# Recognizing an SMI1/KNR4 Family Protein: A Minibinder Case Study

The target was an SMI1/KNR4 family protein from an unclassified *Bacillus*, and the sequence used may be a single domain of it. The binder was a 90-residue minibinder. Every structure and every binding effect described here was computed, and none was measured.

Target sequence: MKEDGLYNKENREKFNVIFPQDYKNCVMKYNGGHPVPNIFFFEDGGEGVFDCLLSYTNEYISITVTYDIITPYIPKGIIPFATDPFGNKICFDFRNDKHSPTIVFYDSDECDEQAIEYICSTFTNLIDSLHFSENE

Starting design: GNNETYFVDVLIKKDPDFDDEKLVRYRIKAILRDEKGEIVLTQKGSTIILKKVAEPMLEIFKEHFLSYFLKQARAKGINNVIVNVTVLDN

The two are predicted to dock like this:
């Protein structure tokens, strides 16, 4: 049941994308997980927080529910997979390639393109970049 | 050593401009002040949640928000805080 969420036909039809394998391997093992360390950098040197992976199985805090909530406020092809502690989202950006998404930040106080900020090229690159805050 | 007491005010309010049949939006703002009232740190946040589970989901969001806010305060050497939380449901 839990393991089938990412591969089930309904999710493919709903999102019309192929979630990357590195992400699928991670979320199937650490569904809803909170990484330690959990700080990433934007390209300009600003810090962001990777709080938790969104669940692919939980009825109330799942990828599906989160997407349905935010979809009116984001460009098509942006799919959330994690959240920060402030209500923003970390997302796959499938707009250029439905098989090889980049990683972007969704600012919940903005709309459409103004809400989207590039982070890095792949899920693995995001996870490998995580570090402790410089002031900790 | 820093025995100075700092004050965290957290305001959580339902967004009056968000109107949806099944969803509710809450906005949150935290402000850290020193004893003189000078602002040291601010953080805003927002969450859109299903009405039918709003209370438990808002509580989870509040806990994560405050935990991280206090972590930022500790990074500045501030460890003695009094927290006041106000919720406006109007």
């Amino acid at each position: 049941m839990k393991e089938d969420g990412l591969y089930n036909k309904e999710n493919r039809e709903k999102f019309n994308v192929i979630f990357p394998q590195d992400y699928k391997n991670c979320v199937m093992k650490y569904n809803g997980g909170h990484p330690v360390p959990n700080i990433f950098f934007f390209e300009d040197g600003g810090e962001g927080v990777f709080d938790c992976l969104l669940s692919y199985t939980n009825e109330y805090i799942s990828i599906t529910v989160t997407y349905d909530i935010i979809t009116p406020y984001i460009p098509k092809g942006i799919i959330p997979f994690a959240t920060d502690p402030f209500g923003n989202k970390i997302c796959f950006d499938f707009r250029n390639d439905k098989h090889s998404p980049t990683i972007v930040f969704y600012d919940s106080d903005e709309c459409d393109e103004q809400a989207i900020e590039y982070i890095c090229s792949t899920f693995t690159n995001l996870i490998d970049s995580l570090h402790f805050s410089e002031n900790e | 050593g820093n025995n100075e007491t700092y004050f965290v005010d957290v305001l959580i309010k339902k967004d009056p401009d968000f109107d949806d049949e099944k969803l509710v939006r809450y906005r949150i703002k935290a402000i850290l002040r020193d004893e003189k009232g000078e602002i040291v740190l601010t953080q805003k946040g927002s969450t859109i949640i299903l009405k039918k589970v709003a209370e438990p989901m808002l509580e989870i969001f509040k806990e994560h928000f405050l935990s991280y806010f206090l972590k930022q305060a500790r990074a500045k050497g501030i460890n003695n805080v009094i927290v006041n939380v106000t919720v406006l449901d109007n």

The starting design met the target with one helix, two neighboring strands and a loop. In the modelled complex, the target's F86 was the busiest point: the binder's Q43, F61, F65 and Y68 all packed against it, and S46 paired with it backbone to backbone. Y68 also touched the target's V49 and P85. On the strands, the binder's L23 and I48 rested on the target's I69, while R25 and R27 formed salt bridges with its D109. R25 also hydrogen-bonded to the backbone of the target's S108. Toward the start of the helix, V53 met the target's Y60 and M57 met its I61. Further along, H64 hydrogen-bonded to the target's D51, and A75 lay against its N135. This design was the first baseline.

## 1. R25→Y with Y68→F

This variant joined a strand swap, R25→Y, to a helix swap, Y68→F, and was predicted to weaken binding. In the baseline, R25 bridged to the target's D109 and bonded to the backbone of S108, while Y68 packed on V49, P85 and F86. The model could not place either new side chain reliably. Tyrosine has no positive charge to offer D109, which may have contributed, but the two swaps were not separated. The baseline stayed as it was.

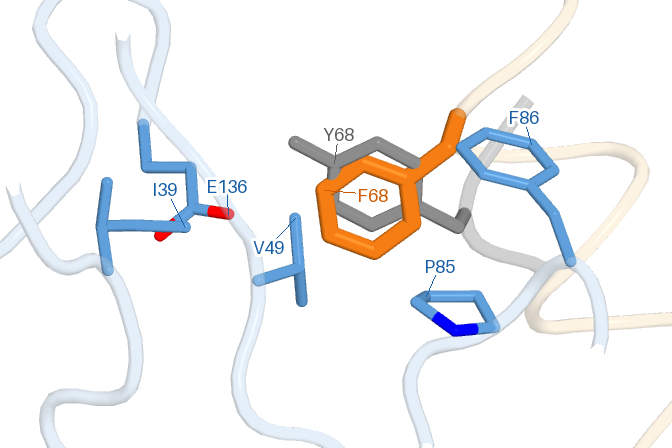
Close-up of Y68→F near the target's I39, V49, P85, F86 and E136, with the old side chain in gray, the new one in orange and the target's residues in blue. In every panel, a dashed line is a polar contact in that particular model; a bond that most other predictions lack is treated as absent in the text.

## 2. Q43→E with Y68→L

Here Q43→E, on a strand, was combined with Y68→L, on the helix. The pair came out behind in the prediction and was not kept. Both original residues had packed on the target's F86, and neither replacement settled into a dependable position. Leucine lacks the aromatic ring that tyrosine presented to F86, a plausible part of the loss, though Q43→E could equally have been responsible.

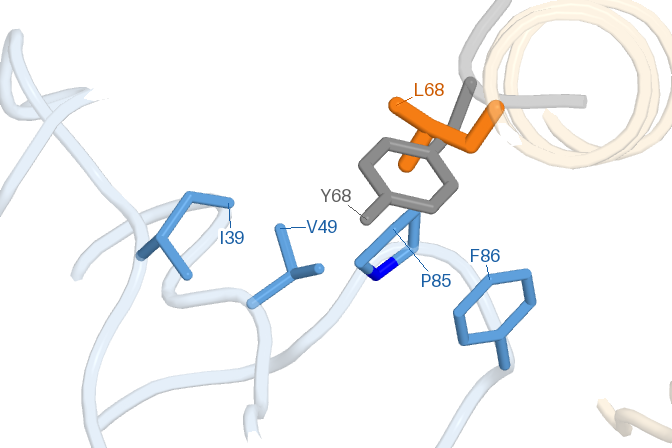
Close-up of Y68→L with the target's I39, V49, P85 and F86.

## 3. Q43→F with S46→Y

Two swaps on the same strand, Q43→F and S46→Y, made up this variant. Predicted affinity decreased, and the baseline was retained. Q43 had packed on the target's F86, and S46 had shared a backbone hydrogen bond with that same residue. With both positions now aromatic, the model no longer gave a trustworthy interface. Added bulk may have disturbed the strand's fit, but the pair does not show which swap mattered.

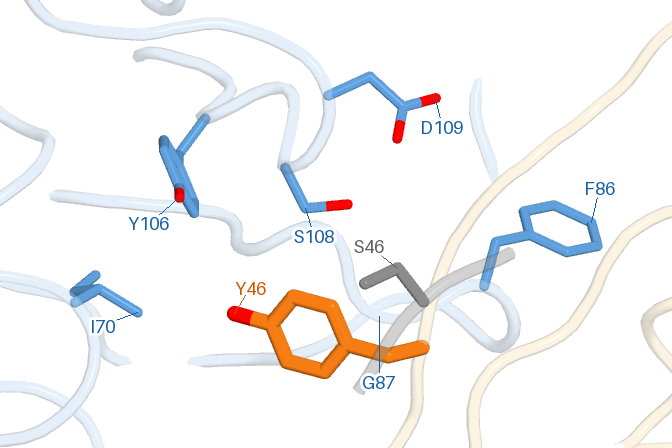
Close-up of S46→Y with the target's I70, F86, G87, Y106, S108 and D109.

## 4. G45→W

The single swap G45→W fell between the two strand positions just described. It was predicted to be deleterious, so G45 remained. The glycine had only grazed the target's F86, and the tryptophan could not be positioned with confidence. Since glycine has no side chain, the likeliest reading is that there was little room for so large a ring system.

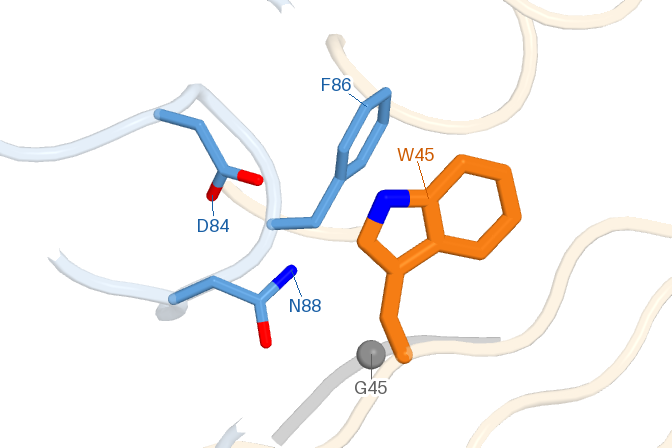
Close-up of G45→W with the target's D84, F86 and N88.

## 5. F65→E

In F65→E, an aromatic residue on the helix became an acidic one. The change was predicted to destabilize the complex and was dropped. F65 had packed on the target's F86; the glutamate had no reliable modelled position. A negative charge is a poor substitute for a greasy ring beside another aromatic residue, which probably accounts for the result.

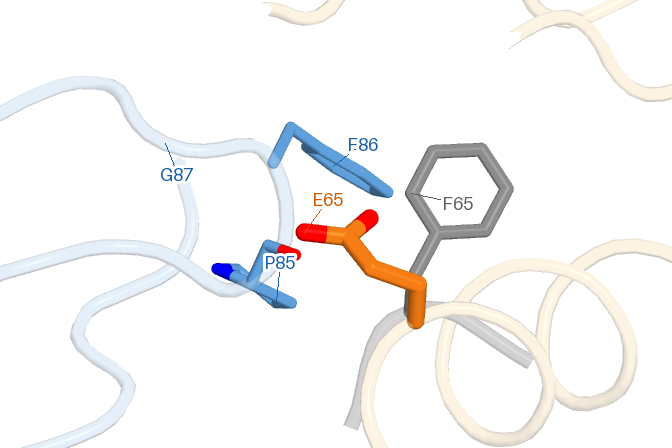
Close-up of F65→E, with the variant laid onto the earlier design's pose, near the target's P85, F86 and G87.

## 6. V53→D

The swap V53→D lay in the loop leading into the helix. It was predicted to strengthen binding, and D53 was carried forward into a new baseline. Valine had packed on the target's Y60, and aspartate did the same, so the listed contacts do not explain the gain.

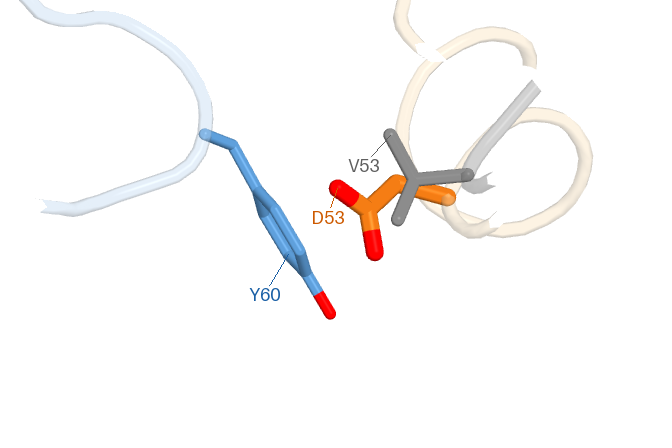
Close-up of V53→D with the target's Y60.

## 7. F18→I

F18→I replaced an aromatic loop residue with a smaller aliphatic one. The variant came out behind in the prediction, and F18 was kept. F18 had made only light contact with the target's Y73, while I18 lightly met I69 instead. Larger differences appeared elsewhere: R25 lost its hydrogen bond to the S108 backbone, and D53 and M57 both lost their packing on Y60. K44 gained contact with D109. The smaller side chain may have let the binder shift, at a net cost.

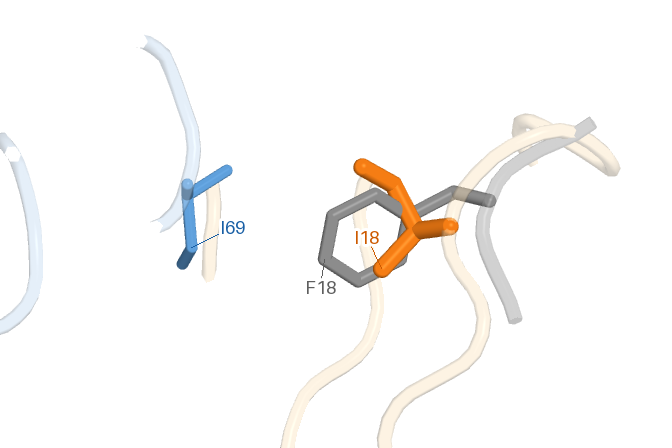
Close-up of F18→I, with the old binder laid onto the new pose, near the target's I69.

## 8. S46→D with D53→Q

This variant paired S46→D on the strand with D53→Q in the loop. It was predicted to weaken binding, leaving the baseline unchanged. S46 had supplied the backbone hydrogen bond with the target's F86, and D53 had packed on Y60. Neither new residue was placed convincingly. The contacts give no firm reason, and the effects of the two swaps cannot be told apart.

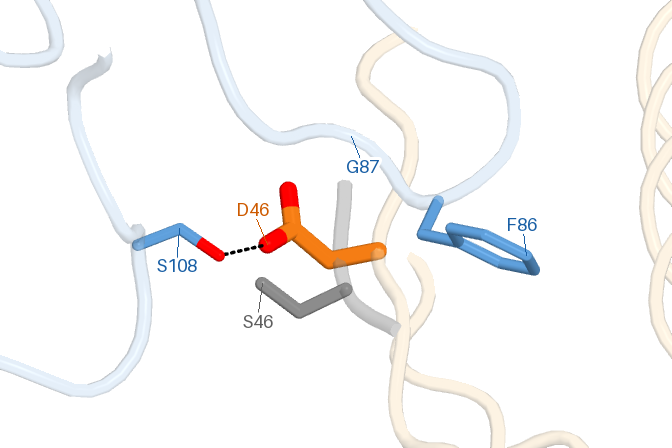
Close-up of S46→D with the target's F86, G87 and S108.

## 9. D53→L with F61→Y

D53→L in the loop was tested together with F61→Y on the helix. Predicted affinity decreased, and neither swap was adopted. D53 had packed on the target's Y60 and F61 on its F86, but the model lost confidence in both places. Tyrosine's added hydroxyl may have suited the greasy F86 contact less well, although D53→L could also have caused the drop.

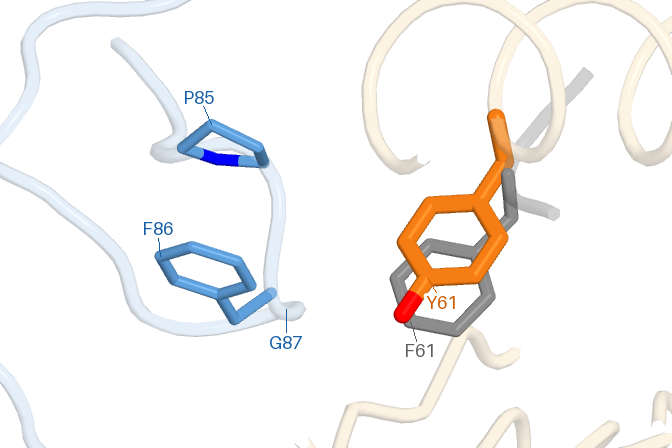
Close-up of F61→Y with the target's P85, F86 and G87.

## 10. H64→Y

H64→Y was a lone swap in the middle of the helix. It was predicted to be deleterious, and H64 stayed. The histidine had hydrogen-bonded to the target's D51; no dependable pose was found for the tyrosine. Because tyrosine can also form hydrogen bonds, polarity alone does not explain the loss. Its different size and shape may have been less suitable here.

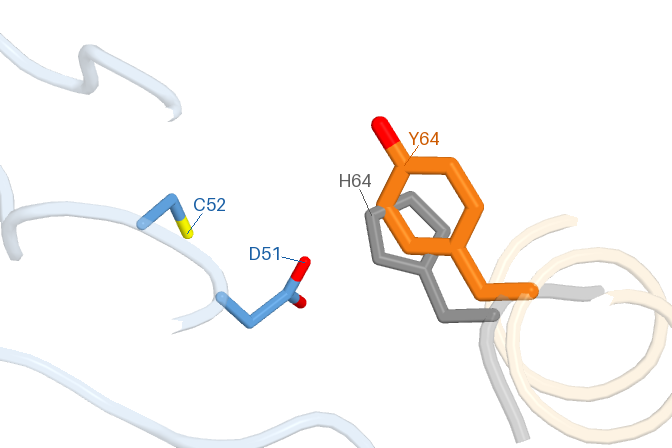
Close-up of H64→Y with the target's D51 and C52.

## 11. A54→K

A54→K exchanged a small residue at the start of the helix for a long, positively charged one. The variant came out far ahead in the prediction, and K54 joined D53 in the baseline. Neither alanine nor lysine held a steady contact with the target. The one listed gain was I60 packing on the target's Y60, which seems too little to explain so large a change.

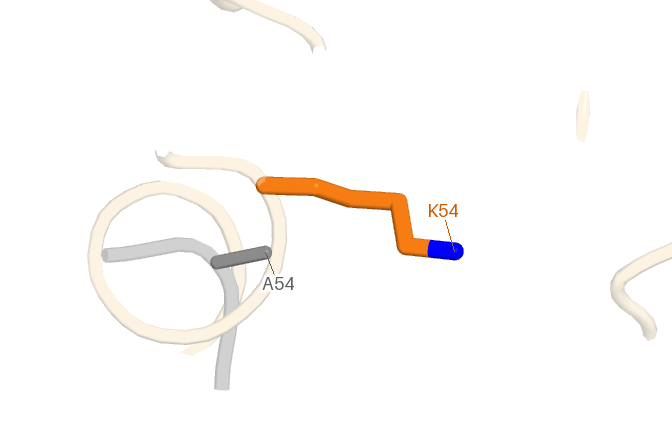
Close-up of A54→K, where no target residue is close enough to be drawn.

## 12. Q43→M with L88→K

This variant combined Q43→M on one strand with L88→K on another. It was predicted to be beneficial, and both swaps entered the baseline. The direct contacts did not grow: Q43 had packed on the target's F86, whereas M43 met it only lightly, and position 88 had no steady contact before or after. The cause is therefore unclear, and the credit cannot be divided between the two.

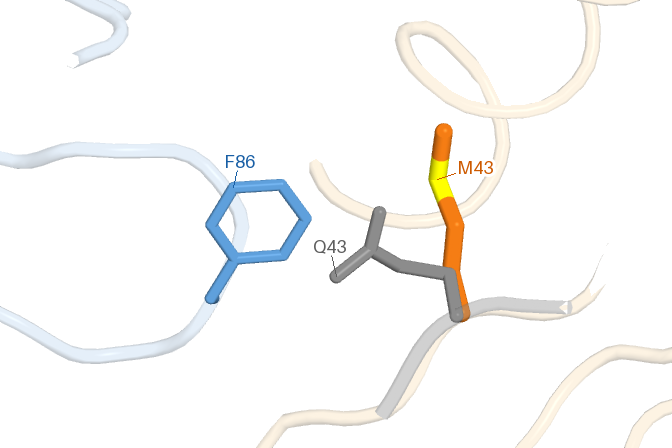
Close-up of Q43→M with the target's F86.

## 13. M57→I

In M57→I, one hydrophobic helix residue replaced another. The prediction placed it behind the baseline, so M57 was retained. Methionine had packed on the target's Y60. Isoleucine kept that contact and added I61, but the neighboring I60 lost its hold on Y60. The stiffer, branched side chain may have fitted less well among its neighbors.

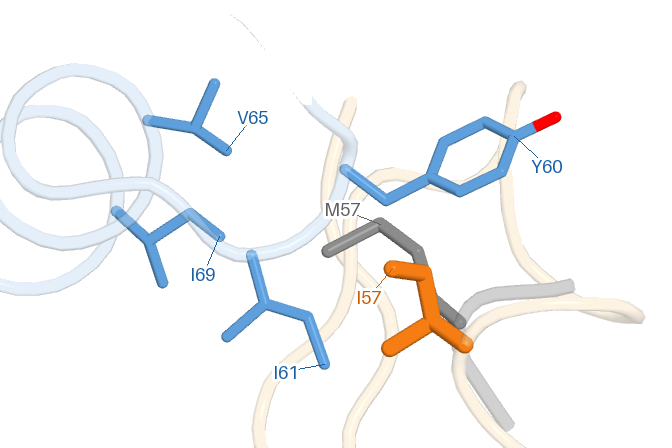
Close-up of M57→I with the target's Y60, I61, V65 and I69.

## 14. G45→A with F61→L

G45→A on the strand was joined to F61→L on the helix. Together they were predicted to weaken binding severely, and both were rejected. A45 packed on the target's F86, where glycine had only brushed it, and M57 gained contact with I61. L61, however, had no steady contact in place of F61's packing on F86. Losing that aromatic ring is a likely contributor, but the pair leaves the question open.

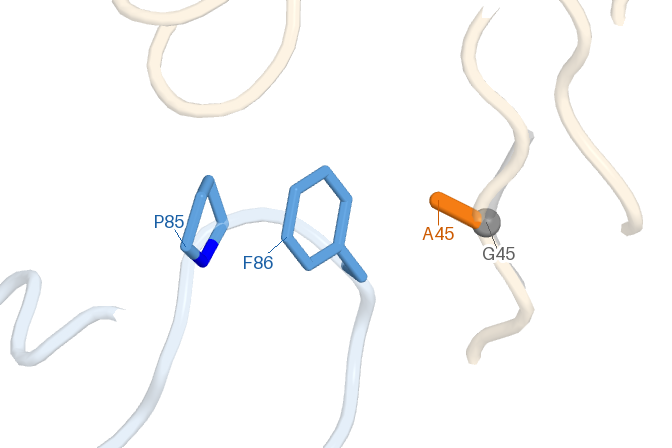
Close-up of G45→A with the target's P85 and F86.

## 15. D53→W with K71→Y

This variant placed aromatic residues at two sites, through D53→W in the loop and K71→Y on the helix. It was predicted to be neutral, and the baseline stood. W53 kept the contact with the target's Y60 and added V65. K71 had only skimmed N38, while Y71 packed on and hydrogen-bonded to E136. These extra contacts brought no predicted advantage, perhaps because replacing K71 also removed a positive charge near the acidic E136.

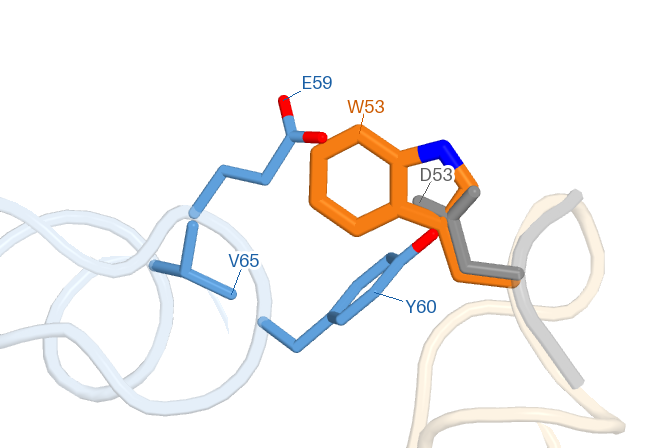
Close-up of D53→W with the target's E59, Y60 and V65.

## 16. I49→V with D53→Y

I49→V, a slight trimming on the strand, accompanied D53→Y in the loop. Predicted affinity was essentially unchanged, and neither swap was carried forward. V49 touched the target's I69 as lightly as I49 had, and Y53 still packed on Y60. The preserved contacts fit the level result.

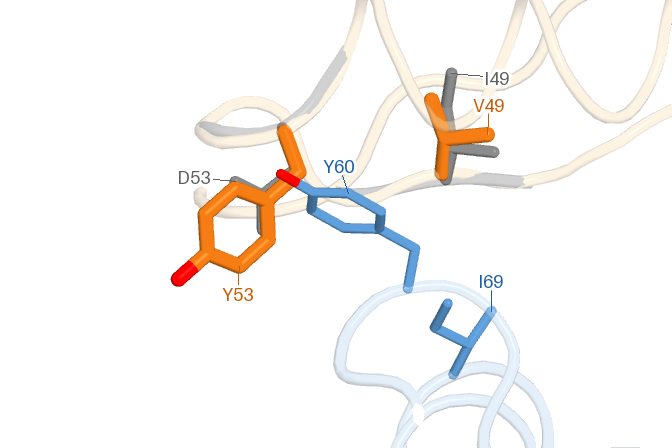
Close-up of D53→Y and I49→V with the target's Y60 and I69.

## 17. S46→N

S46→N put a larger polar residue on the strand. The variant was predicted to be neutral, and S46 remained in the baseline. The backbone hydrogen bond with the target's F86 survived, N46 added a hydrogen bond to S108, and M43 packed more fully on F86. The gains may have been offset by costs that the contacts do not reveal.

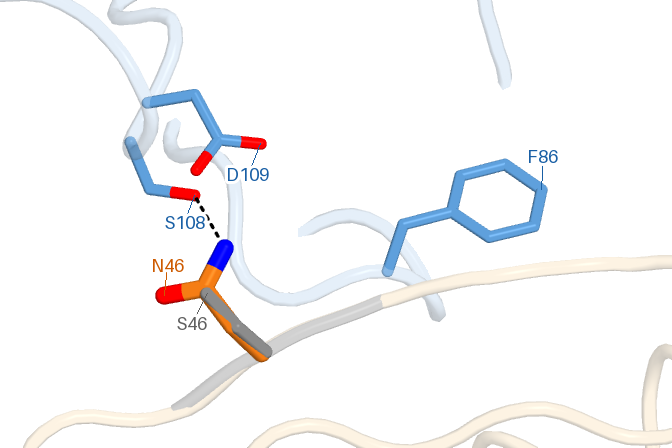
Close-up of S46→N with the target's F86, S108 and D109.

## 18. I49→F

I49→F introduced an aromatic ring on the strand. It was predicted to destabilize the complex and was not kept. Both I49 and F49 met the target's I69 only lightly. Nearby, L50 lost its packing on I69 and I60 its packing on Y60, while M43 gained F86 and M57 gained I61. The bulkier ring may have pushed useful neighbors out of place.

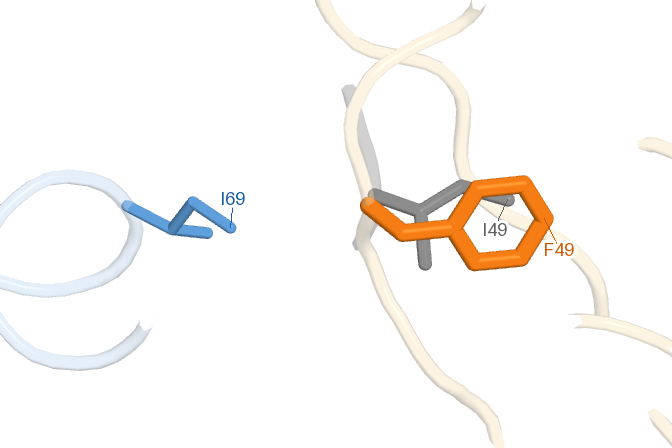
Close-up of I49→F with the target's I69.

## 19. L50→F

L50→F enlarged the next residue along the same strand. It ran level with the baseline in the prediction and was not adopted. L50 had packed on the target's I69; F50 did so too and also reached V65. At the same time, L23 lost its contact with I69, so one hydrophobic gain may have cancelled another.

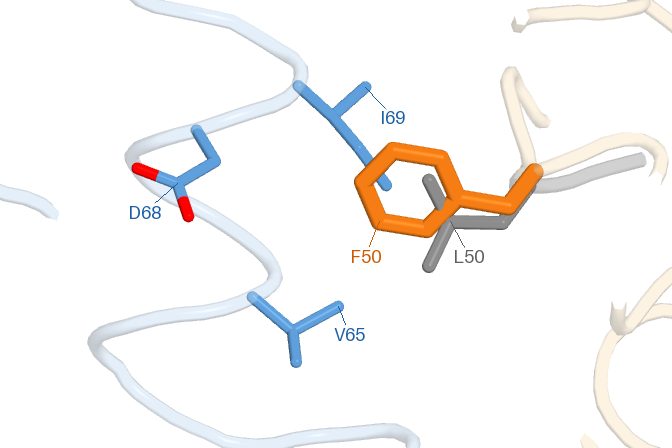
Close-up of L50→F with the target's V65, D68 and I69.

## The Final Design

The overall best was the baseline established by Q43→M with L88→K. It carried four changes from the start, Q43→M, V53→D, A54→K and L88→K, and its predicted affinity was far higher than that of the starting design.

Final design: GNNETYFVDVLIKKDPDFDDEKLVRYRIKAILRDEKGEIVLTMKGSTIILKKDKEPMLEIFKEHFLSYFLKQARAKGINNVIVNVTVKDN

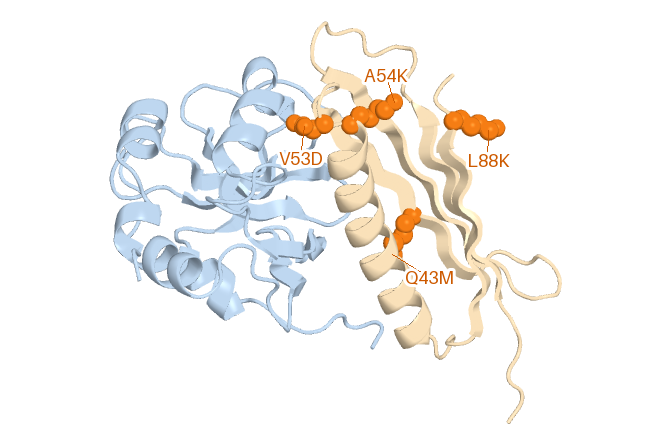
The whole final complex, with the target in pale blue, the binder in pale orange and the side chains that differ from the start shown as orange spheres.

## What This Target Wants from a Binder

The predictions favor a binder that presents aromatic side chains to the target's F86. F61, F65 and Y68 fill that role from the helix. Acid at position 65 was unfavorable on its own, while the changes at 61 and 68 lost only in pairs, so the case for those two is weaker. Beside them, H64 is best kept for its hydrogen bond to the target's D51.

On the strands, the target's I69 calls for hydrophobic residues such as L23, I48 and L50. Phenylalanine was tolerated at 50 but not at 49. Positive charge suits the target's D109, which R25 and R27 supply, although R25 was changed only within a pair and R27 never. Position 46 should preserve its backbone bond with F86; serine and asparagine both did. Tryptophan at 45 is best avoided.

Around the target's Y60, the predictions favor M57 over isoleucine and aspartate over valine at 53. Aromatic residues at 53 were tolerated in pairs. Lysine at 54 brought a large predicted gain without steady contact, and M43 with K88 helped as a pair for reasons still unclear. The wider caution is that added contacts did not reliably mean stronger predicted binding: a new side chain also has to leave its neighbors' contacts intact.